Target, Asp/Glu/hydantoin racemase from Alphaproteobacteria: MKIEICILNPYPSKKSNDKLKKTALEVVGQNSRIFINENLVEDYFNYHHETTSISDLIKSVENNTNSDAFIVASYEDIGVETIRKMTSKPILGIGEASFYTANIIANKFSIITNISQTHEAIKNNLIKYDMDHKCVSLKSIEVPILDMETMSKGNIKKLEHEVQRTISEERPEAIIITSAGISDLTKTLSDKYGLAFIEGITAATTLIENLIKLNLKIKKFEIKPSRNLGIPI

Starting minibinder: SRAARIVAFAQEFFADALREARELERQSLRWLRENGAKNVPADPPDTDEFTPEEQRLLLELMKALVRLQRKEGNPDAEEALRILS

Here is the predicted structure of the unmutated complex.
């Protein structure tokens, strides 16, 4: 039976969507298809972009009735809690998928991001997920958000330099790298430094395939009258 | 009515989601200013009231939820959509 996984990109562009899809296809099973929302936003840097992104993600869920599961391509896990309450289909954010993967294989882990803009949201999510005590560092290579579409040779050098600093200073058992489309690099780094490097798209894709294969009964969304529930003592 | 409860739930649910999105947006804009970006837009309002733009977005999100409930067989969804019209 074919499995259809829909990647929901809150900051869509042609280049980012192509990279996300390619990365997911590297790890997806032969009976799975990857679909990505193609409704690109005209104005990526509008001051309402985050609110528009959540709306676009929800509309994509509504329009993708053939999808078996959803992955939100945001390390902030934008819209994941909202969408999870709206559908009985499995959904994962790449942030939480990375953190759960690290939590399974390591007693302490570090996160290296492209840009520190995301750090407040990531810290808040680590606390929400009860994983902040295992995260020993959250650091950035400081590639500006406007330059995040590709991982140039210079940016790869910055990343490896920060990896070396993190290993030296924190001695983590695993490192999460937040850049999409670097799965070949994570394998190379793992071989070189002898520890796990986790990338969020591949982690989420692999995990969500297994959730579908488990054939779990996910509680259907139900709207209940709040006043009829009473007040617990 | 059951349809009115669906609408009230959807309104509360997405109002919370929009307020969370505002906070993420404030964090992003603050970061841009602190890191030397020019022409950074003004923060979203620091108030519980939504702008007219946000009110239109809220209504669209509520309709999307109710349409999804209709596709999943909720018998009250058609009336809920009528209320939102």
């Amino acid at each position: 039976m074919k499995i259809e996984i829909c990647i929901l990109n809150p900051y869509p562009s042609k280049k980012s969507n192509d990279k996300l899809k390619k990365t997911a296809l590297e790890v997806v099973g032969q009976n799975s298809r990857i679909f990505i929302n193609e409704n690109l936003v005209e104005d990526y840097f509008n001051y309402h972009h985050e609110t528009t992104s959540i709306s676009d993600l929800i509309k994509s869920v509504e329009n993708n009735t053939n999808s078996d599961a959803f992955i939100v391509a945001s390390y902030e896990d934008i819209g994941v809690e909202t969408i999870r309450k709206m559908t009985s289909k499995p959904i994962l954010g790449i942030g939480e998928a990375s953190f759960y993967t690290a939590n399974i294989i390591a007693n302490k882990f570090s996160i290296i991001t492209n840009i520190s803009q995301t750090h407040e949201a990531i810290k808040n999510n680590l606390i929400k997920y009860d994983m902040d005590h295992k995260c020993v560092s959250l650091k950035s290579i400081e590639v500006p958000i406007l330059d995040m579409e590709t991982m140039s040779k210079g940016n790869i050098k910055k990343l490896e330099h920060e990896v070396q600093r993190t290993i030296s200073e924190e001695r983590p058992e695993a490192i999460i790298i937040t850049s999409a489309g670097i799965s070949d690099l994570t394998k190379t780094l793992s071989d070189k430094y002898g520890l796990a490097f986790i990338e969020g798209i591949t982690a989420a894709t692999t995990l969500i395939e297994n959730l579908i294969k488990l054939n779990l009964k996910i509680k259907k969304f139900e709207i209940k009258p709040s006043r009829n529930l009473g007040i617990p003592i | 009515s059951r349809a009115a409860r669906i609408v009230a739930f959807a309104q509360e649910f997405f109002a919370d989601a929009l307020r969370e999105a505002r906070e993420l947006e404030r964090q992003s804009l603050r970061w841009l200013r602190e890191n030397g970006a020019k022409n950074v837009p003004a923060d979203p309002p620091d108030t519980d009231e939504f702008t007219p733009e946000e009110q239109r977005l809220l209504l669209e999100l509520m309709k999307a939820l109710v349409r999804l409930q209709r596709k999943e067989g909720n018998p009250d969804a058609e009336e809920a959509l009528r209320i939102l019209s």

All structures described here, and every gain, loss or lack of change in binding, are computational estimates rather than measurements.

## Candidate 1: Phe9Ile

Phe9Ile is predicted to be tolerated, and the starting design remains the reference for comparison. In the binder's first helix, isoleucine lies against target Phe221 and Ile223 just as phenylalanine does, although binder Gln69 loses touch with Phe221. An aromatic ring appears unnecessary here.

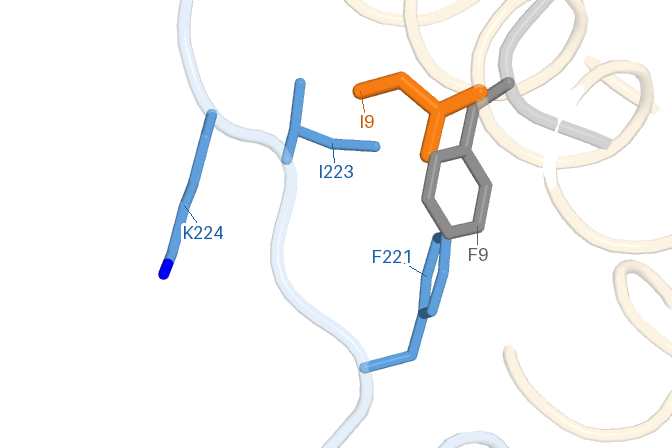
Phe9Ile beside target Phe221, Ile223 and Lys224, with the old side chain in gray, the new one in orange and target residues in blue. In every panel, a dashed line is a polar contact in that particular model; the text counts only contacts that most of the models share.

## Candidate 2: Phe14Tyr

With Phe14Tyr, predicted affinity is lower, and the swap is dropped. In the reference, this first-helix phenylalanine rests on target Thr82 and Met86. The variant cannot be placed reliably on the target, so its contacts are unknown, but the added hydroxyl may suit a largely nonpolar site poorly.

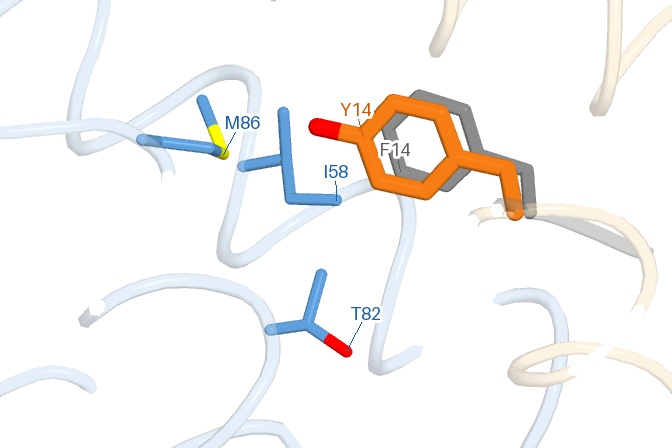
Phe14Tyr with target Ile58, Thr82 and Met86.

## Candidate 3: Phe14Asn/Ser28Pro/Arg67Lys

The Phe14Asn/Ser28Pro/Arg67Lys candidate is predicted to bind far more weakly and is set aside. In the reference, Phe14 meets target Thr82 and Met86, Ser28 hydrogen-bonds to target Glu50 and Gln117, and Arg67, in the second helix, forms a salt bridge with target Glu62. No dependable arrangement emerges for the variant. Losing a hydrophobic side chain and putting proline into the first helix are both plausible causes, but the effects of the three swaps cannot be separated.

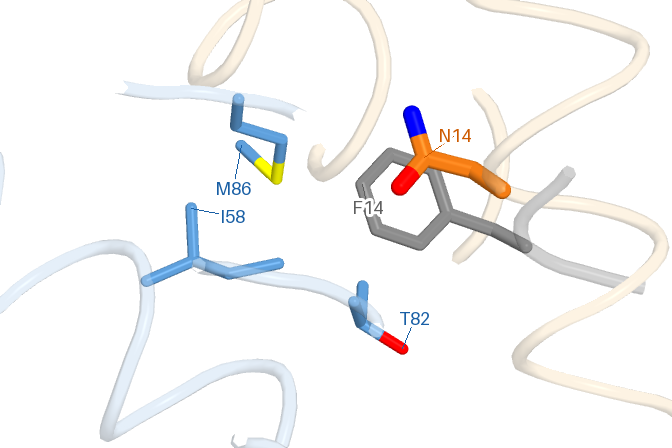
Phe14Asn with target Ile58, Thr82 and Met86.

## Candidate 4: Leu24Met

Leu24Met leaves predicted affinity essentially unchanged and is not kept. Either side chain reaches from the first helix to target Glu50, suggesting that two nonpolar residues of similar size can do the same job. Elsewhere, binder Phe9 gains a contact with the target, while binder Glu25 and Glu72 lose some.

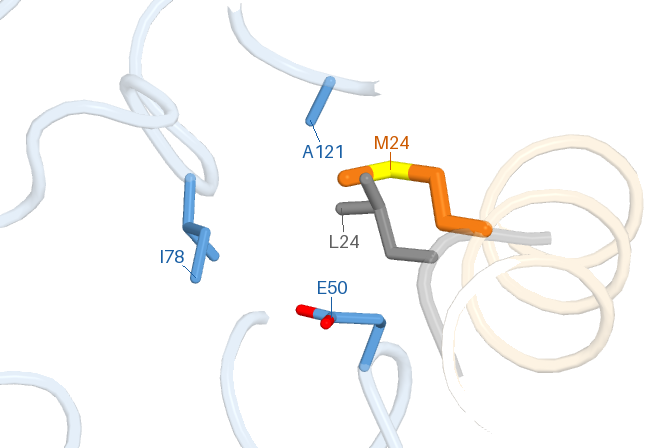
Leu24Met among target Glu50, Ile78 and Ala121.

## Candidate 5: Phe9Asp

The Phe9Asp candidate is predicted to bind about as well as the reference, which stays in place. Aspartate gives up target Phe221, keeps Ile223 and meets Lys224, whose positive charge may help accommodate it. Binder Gln69 also leaves Phe221, and binder Glu72 trades a backbone hydrogen bond to target Lys220 for a salt bridge.

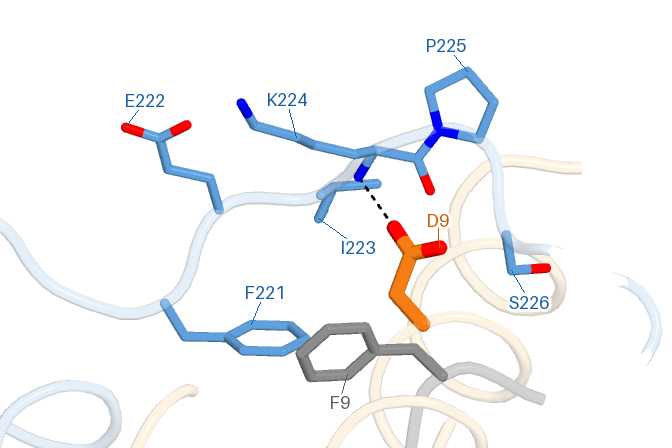
Phe9Asp alongside the target segment from Phe221 to Ser226.

## Candidate 6: Phe9Ala

Phe9Ala is also predicted to be neutral and is not carried forward. Alanine only grazes target Phe221 and no longer reaches Ile223, and binder Gln69 again loses Phe221. Since branched, acidic and very small residues all substitute for the ring, position 9 seems to contribute little in this background.

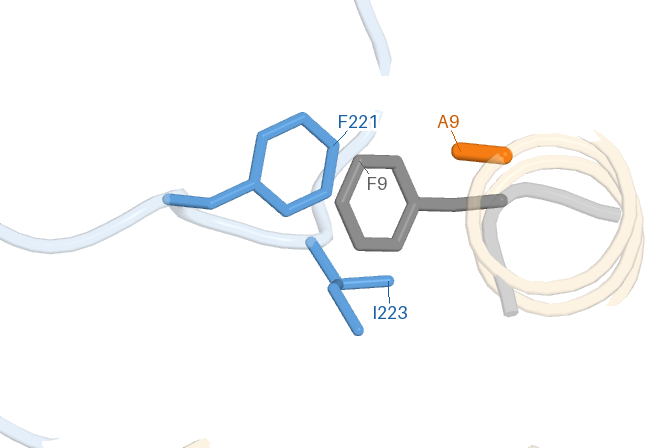
Phe9Ala with target Phe221 and Ile223.

## Candidate 7: Arg19Leu

Predicted affinity holds steady with Arg19Leu, so the reference keeps arginine. Neither residue at this first-helix position makes a lasting contact with the target, which probably explains why exchanging a charge for a hydrophobic group matters so little.

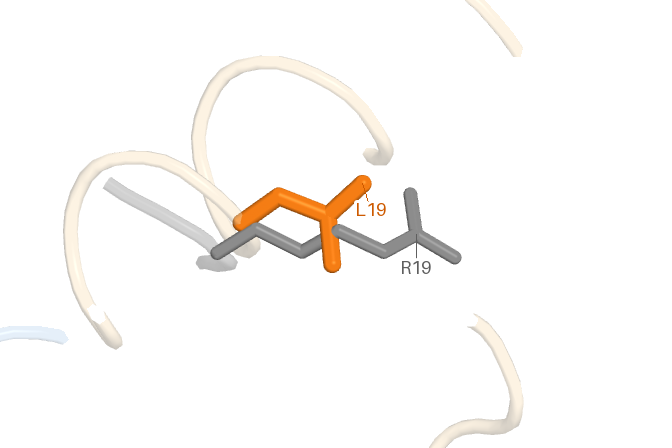
Arg19Leu, with no target residue near enough to be drawn.

## Candidate 8: Lys71Glu

The charge reversal Lys71Glu is predicted to be tolerated, but is not adopted. From the second helix, lysine hydrogen-bonds to the backbone of target Glu62 and touches Thr65, whereas glutamate finds no consistent partner. Those contacts appear dispensable, perhaps because water can readily replace them.

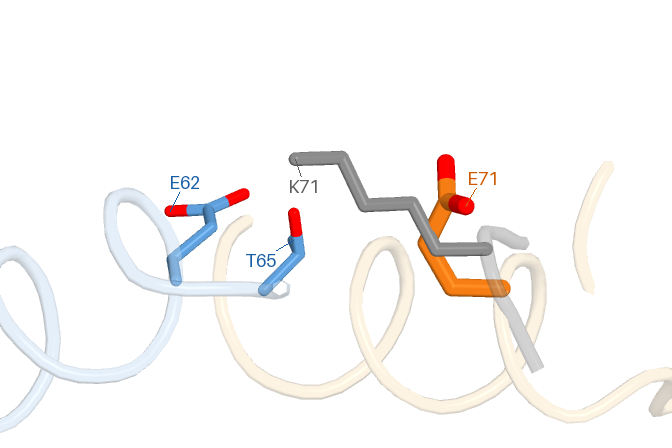
Lys71Glu near target Glu62 and Thr65.

## Candidate 9: Leu65Phe

With Leu65Phe, the binder is predicted to bind more tightly and becomes the new reference. Leucine at this second-helix position touches target Met86; phenylalanine keeps that contact and extends to Phe221. The larger ring plausibly fills the space between these two hydrophobic target residues. In addition, binder Arg5 gains contacts with target Ile223 and the Lys224 backbone, and binder Leu68 with target Glu62, while binder Phe9 loses Ile223.

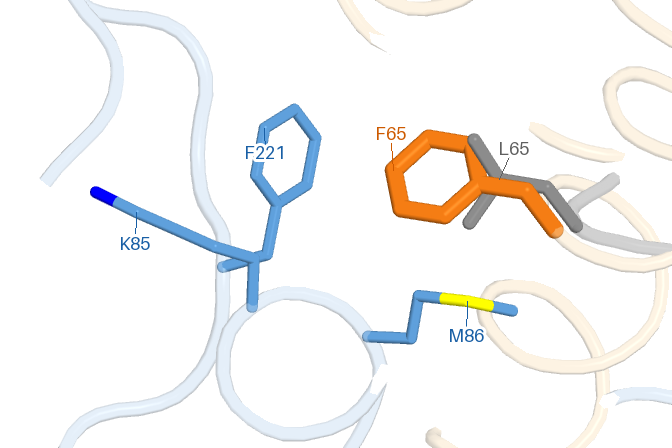
Leu65Phe with target Lys85, Met86 and Phe221.

## Candidate 10: Gln27Asn/Arg30Val/Phe65Tyr

Together, Gln27Asn/Arg30Val/Phe65Tyr are predicted to be severely damaging, and none is retained. In the reference, Gln27 leans on target Glu120 and Arg30 forms a salt bridge with it, both from the first helix, while Phe65 contacts target Met86 and Phe221. The variant's placement is too uncertain to interpret. Valine cannot form the salt bridge, asparagine has a shorter reach and tyrosine brings a hydroxyl to a hydrophobic patch, so any of them could contribute.

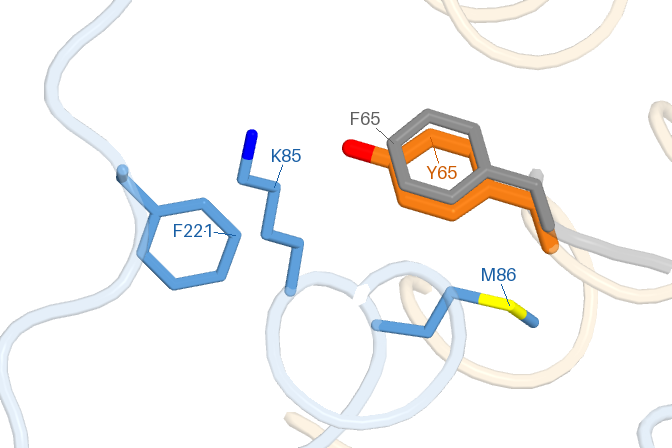
Phe65Tyr with target Lys85, Met86 and Phe221.

## Candidate 11: Ala64Ile

Ala64Ile is predicted to be advantageous and joins Leu65Phe in the reference. Alanine, in the second helix, scarcely reaches target Ile58 and Glu62. Isoleucine sits against both and against Lys59, which binder Glu60 now touches too. The likely benefit is a filled gap along the target helix, where even charged residues offer nonpolar carbon chains for packing.

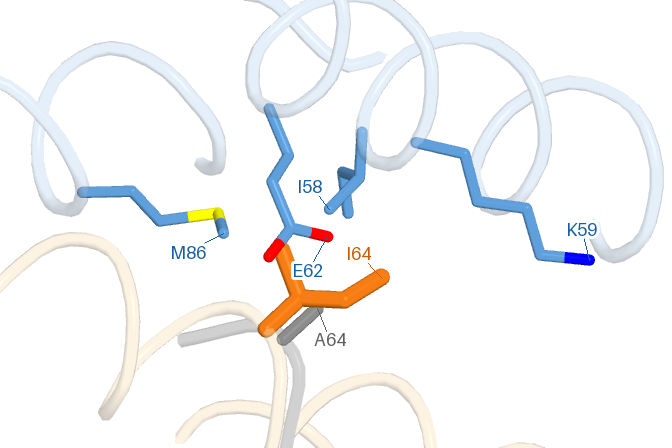
Ala64Ile among target Ile58, Lys59, Glu62 and Met86.

## Candidate 12: Ala21Lys

Predicted affinity is much lower with Ala21Lys, and alanine stays. This small first-helix residue fits against target Glu50 and Thr51. Lysine instead meets Ser53, and the binder shifts, separating its Arg5, Phe14 and Leu24 from target Ile223, Thr82 and Glu50, respectively. Despite the nearby negative charge, there seems to be too little room for a long side chain.

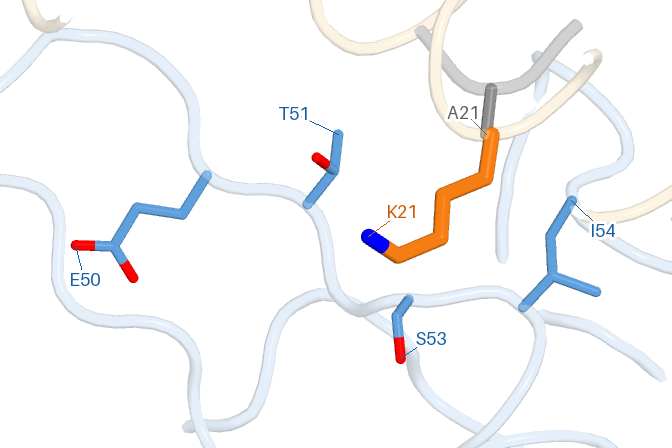
Ala21Lys with target Glu50, Thr51, Ser53 and Ile54.

## Candidate 13: Glu25Ser

The Glu25Ser candidate is predicted to bind worse and is discarded. Glu25, in the first helix, lies close to the like charge of target Glu50, and serine replaces that apparent repulsion with a hydrogen bond. These local contacts do not explain the result. Farther away, binder Glu72 exchanges a hydrogen bond to target Ser88 for a salt bridge with Lys220.

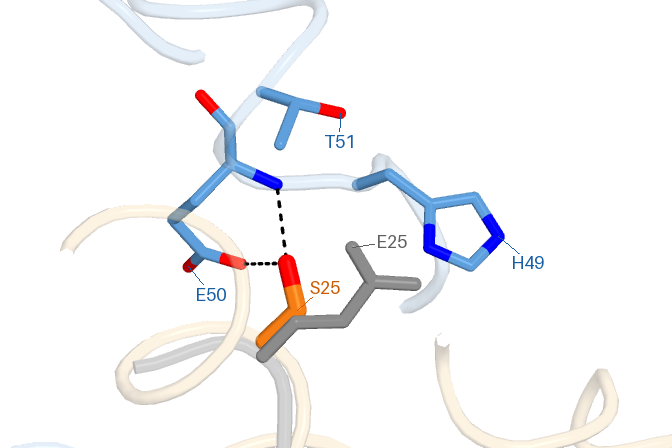
Glu25Ser near target His49, Glu50 and Thr51.

## Candidate 14: Glu25Arg

Glu25Arg likewise lowers predicted affinity, leaving the reference unchanged. Arginine removes the like-charge pairing with target Glu50 and hydrogen-bonds to the backbone of target His48, so again the contacts offer no clear cause. With both a small neutral residue and a long basic one faring worse, proximity to a like charge is evidently not reason enough to replace this glutamate.

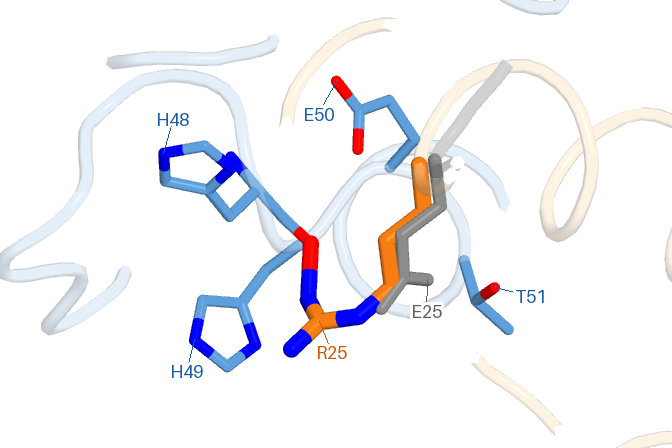
Glu25Arg near target His48, His49, Glu50 and Thr51.

## Candidate 15: Phe13Val

With Phe13Val, predicted affinity is higher, and the swap enters the reference. Phenylalanine in the first helix contacts target Thr82 and Lys85, whereas valine touches only Lys85. However, binder Ala17 now reaches Thr82, and binder Phe14 reaches target Ile58. The smaller residue may let neighboring parts of the helix settle closer, although other contacts disappear, including those of binder Ser28 with target Glu50 and binder Leu68 with target Met86.

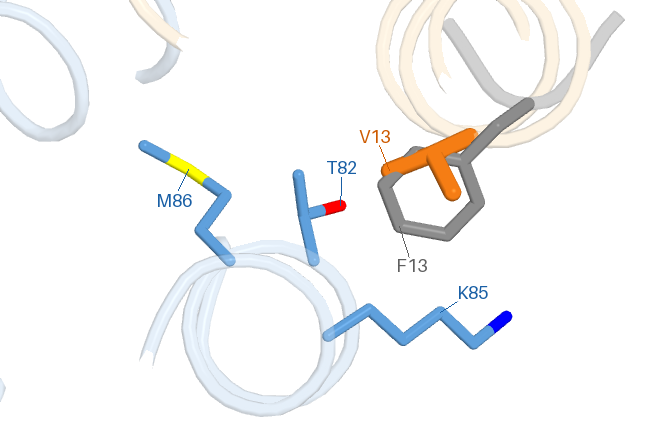
Phe13Val with target Thr82, Lys85 and Met86.

## Candidate 16: Arg5Glu/Phe9Ile/Phe14Ile

The Arg5Glu/Phe9Ile/Phe14Ile candidate is predicted to bind better, and all three first-helix swaps are kept. Glu5 preserves arginine's contact with target Ile223 and its hydrogen bond to the Lys224 backbone, and now also lies against that lysine, where a negative charge may be more suitable. Ile9 touches target Ile223 as well as Phe221. Ile14 retains target Met86 but gives up Ile58 and Thr82.

Elsewhere, binder Val13 gains Thr82, Leu68 returns to Met86 and Gln69 hydrogen-bonds to the Met86 backbone, while binder Lys71 loses a hydrogen bond to target Thr65. No single swap can be credited: only Phe9Ile has been tested alone, with a neutral result in the starting design.

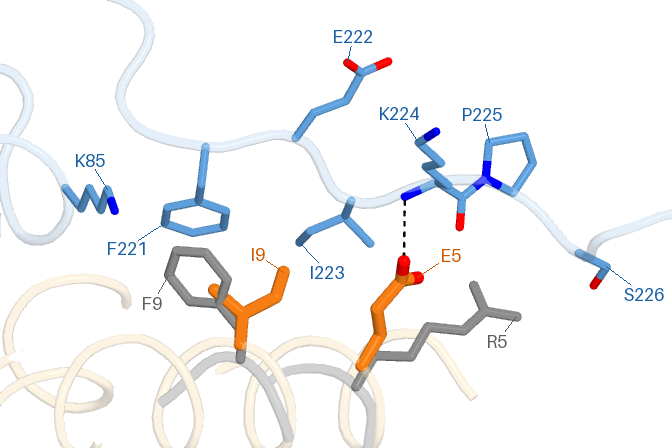
Arg5Glu and Phe9Ile with target Lys85 and the segment from Phe221 to Ser226.

## The resulting design

Candidate 16 is the best design overall. It carries Arg5Glu/Phe9Ile/Phe13Val/Phe14Ile/Ala64Ile/Leu65Phe and is predicted to bind far more tightly than the starting design, with a confidently modelled interface.

Final sequence: SRAAEIVAIAQEVIADALREARELERQSLRWLRENGAKNVPADPPDTDEFTPEEQRLLLELMKIFVRLQRKEGNPDAEEALRILS

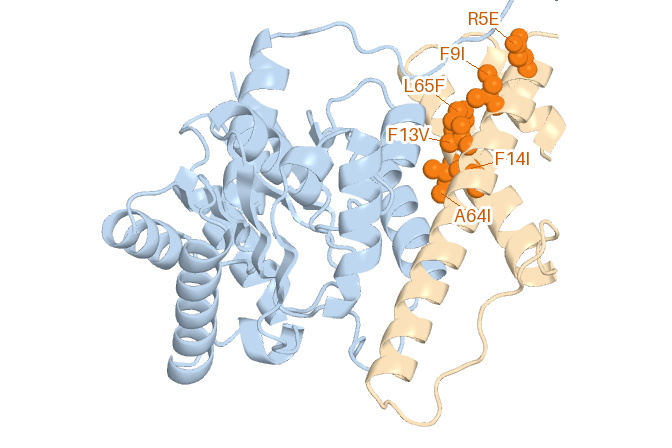
The whole final complex, with the target in pale blue, the binder in pale orange and side chains that differ from the start as orange spheres.

## What the predictions favor

The predictions favor hydrophobic coverage of target Ile58, Met86 and Phe221. The clearest evidence is for isoleucine at binder position 64 and phenylalanine at 65, which sit alongside Leu61 and Leu68. On the binder's first helix, position 14 appears to suit a nonpolar residue, valine is preferred to phenylalanine at 13, and position 21 seems best kept small. Binder Glu5, Ile6 and Ile9 meet the target loop around Ile223, although position 9 accepts varied chemistry in the starting background.

Polar contacts surround this core. Binder Arg30, Glu60, Arg67 and Glu72 form salt bridges with target Glu120, Lys59, Glu62 and Lys220, respectively, and binder Trp31 covers target Ile115 to Gln117. None of these binder positions is tested on its own.

The predictions argue against lysine at binder position 21, tyrosine at 14, and serine or arginine in place of Glu25. Asparagine at 14, proline at 28, loss of Arg30 and tyrosine at 65 also warrant caution, although each appears only within a combination predicted to be damaging.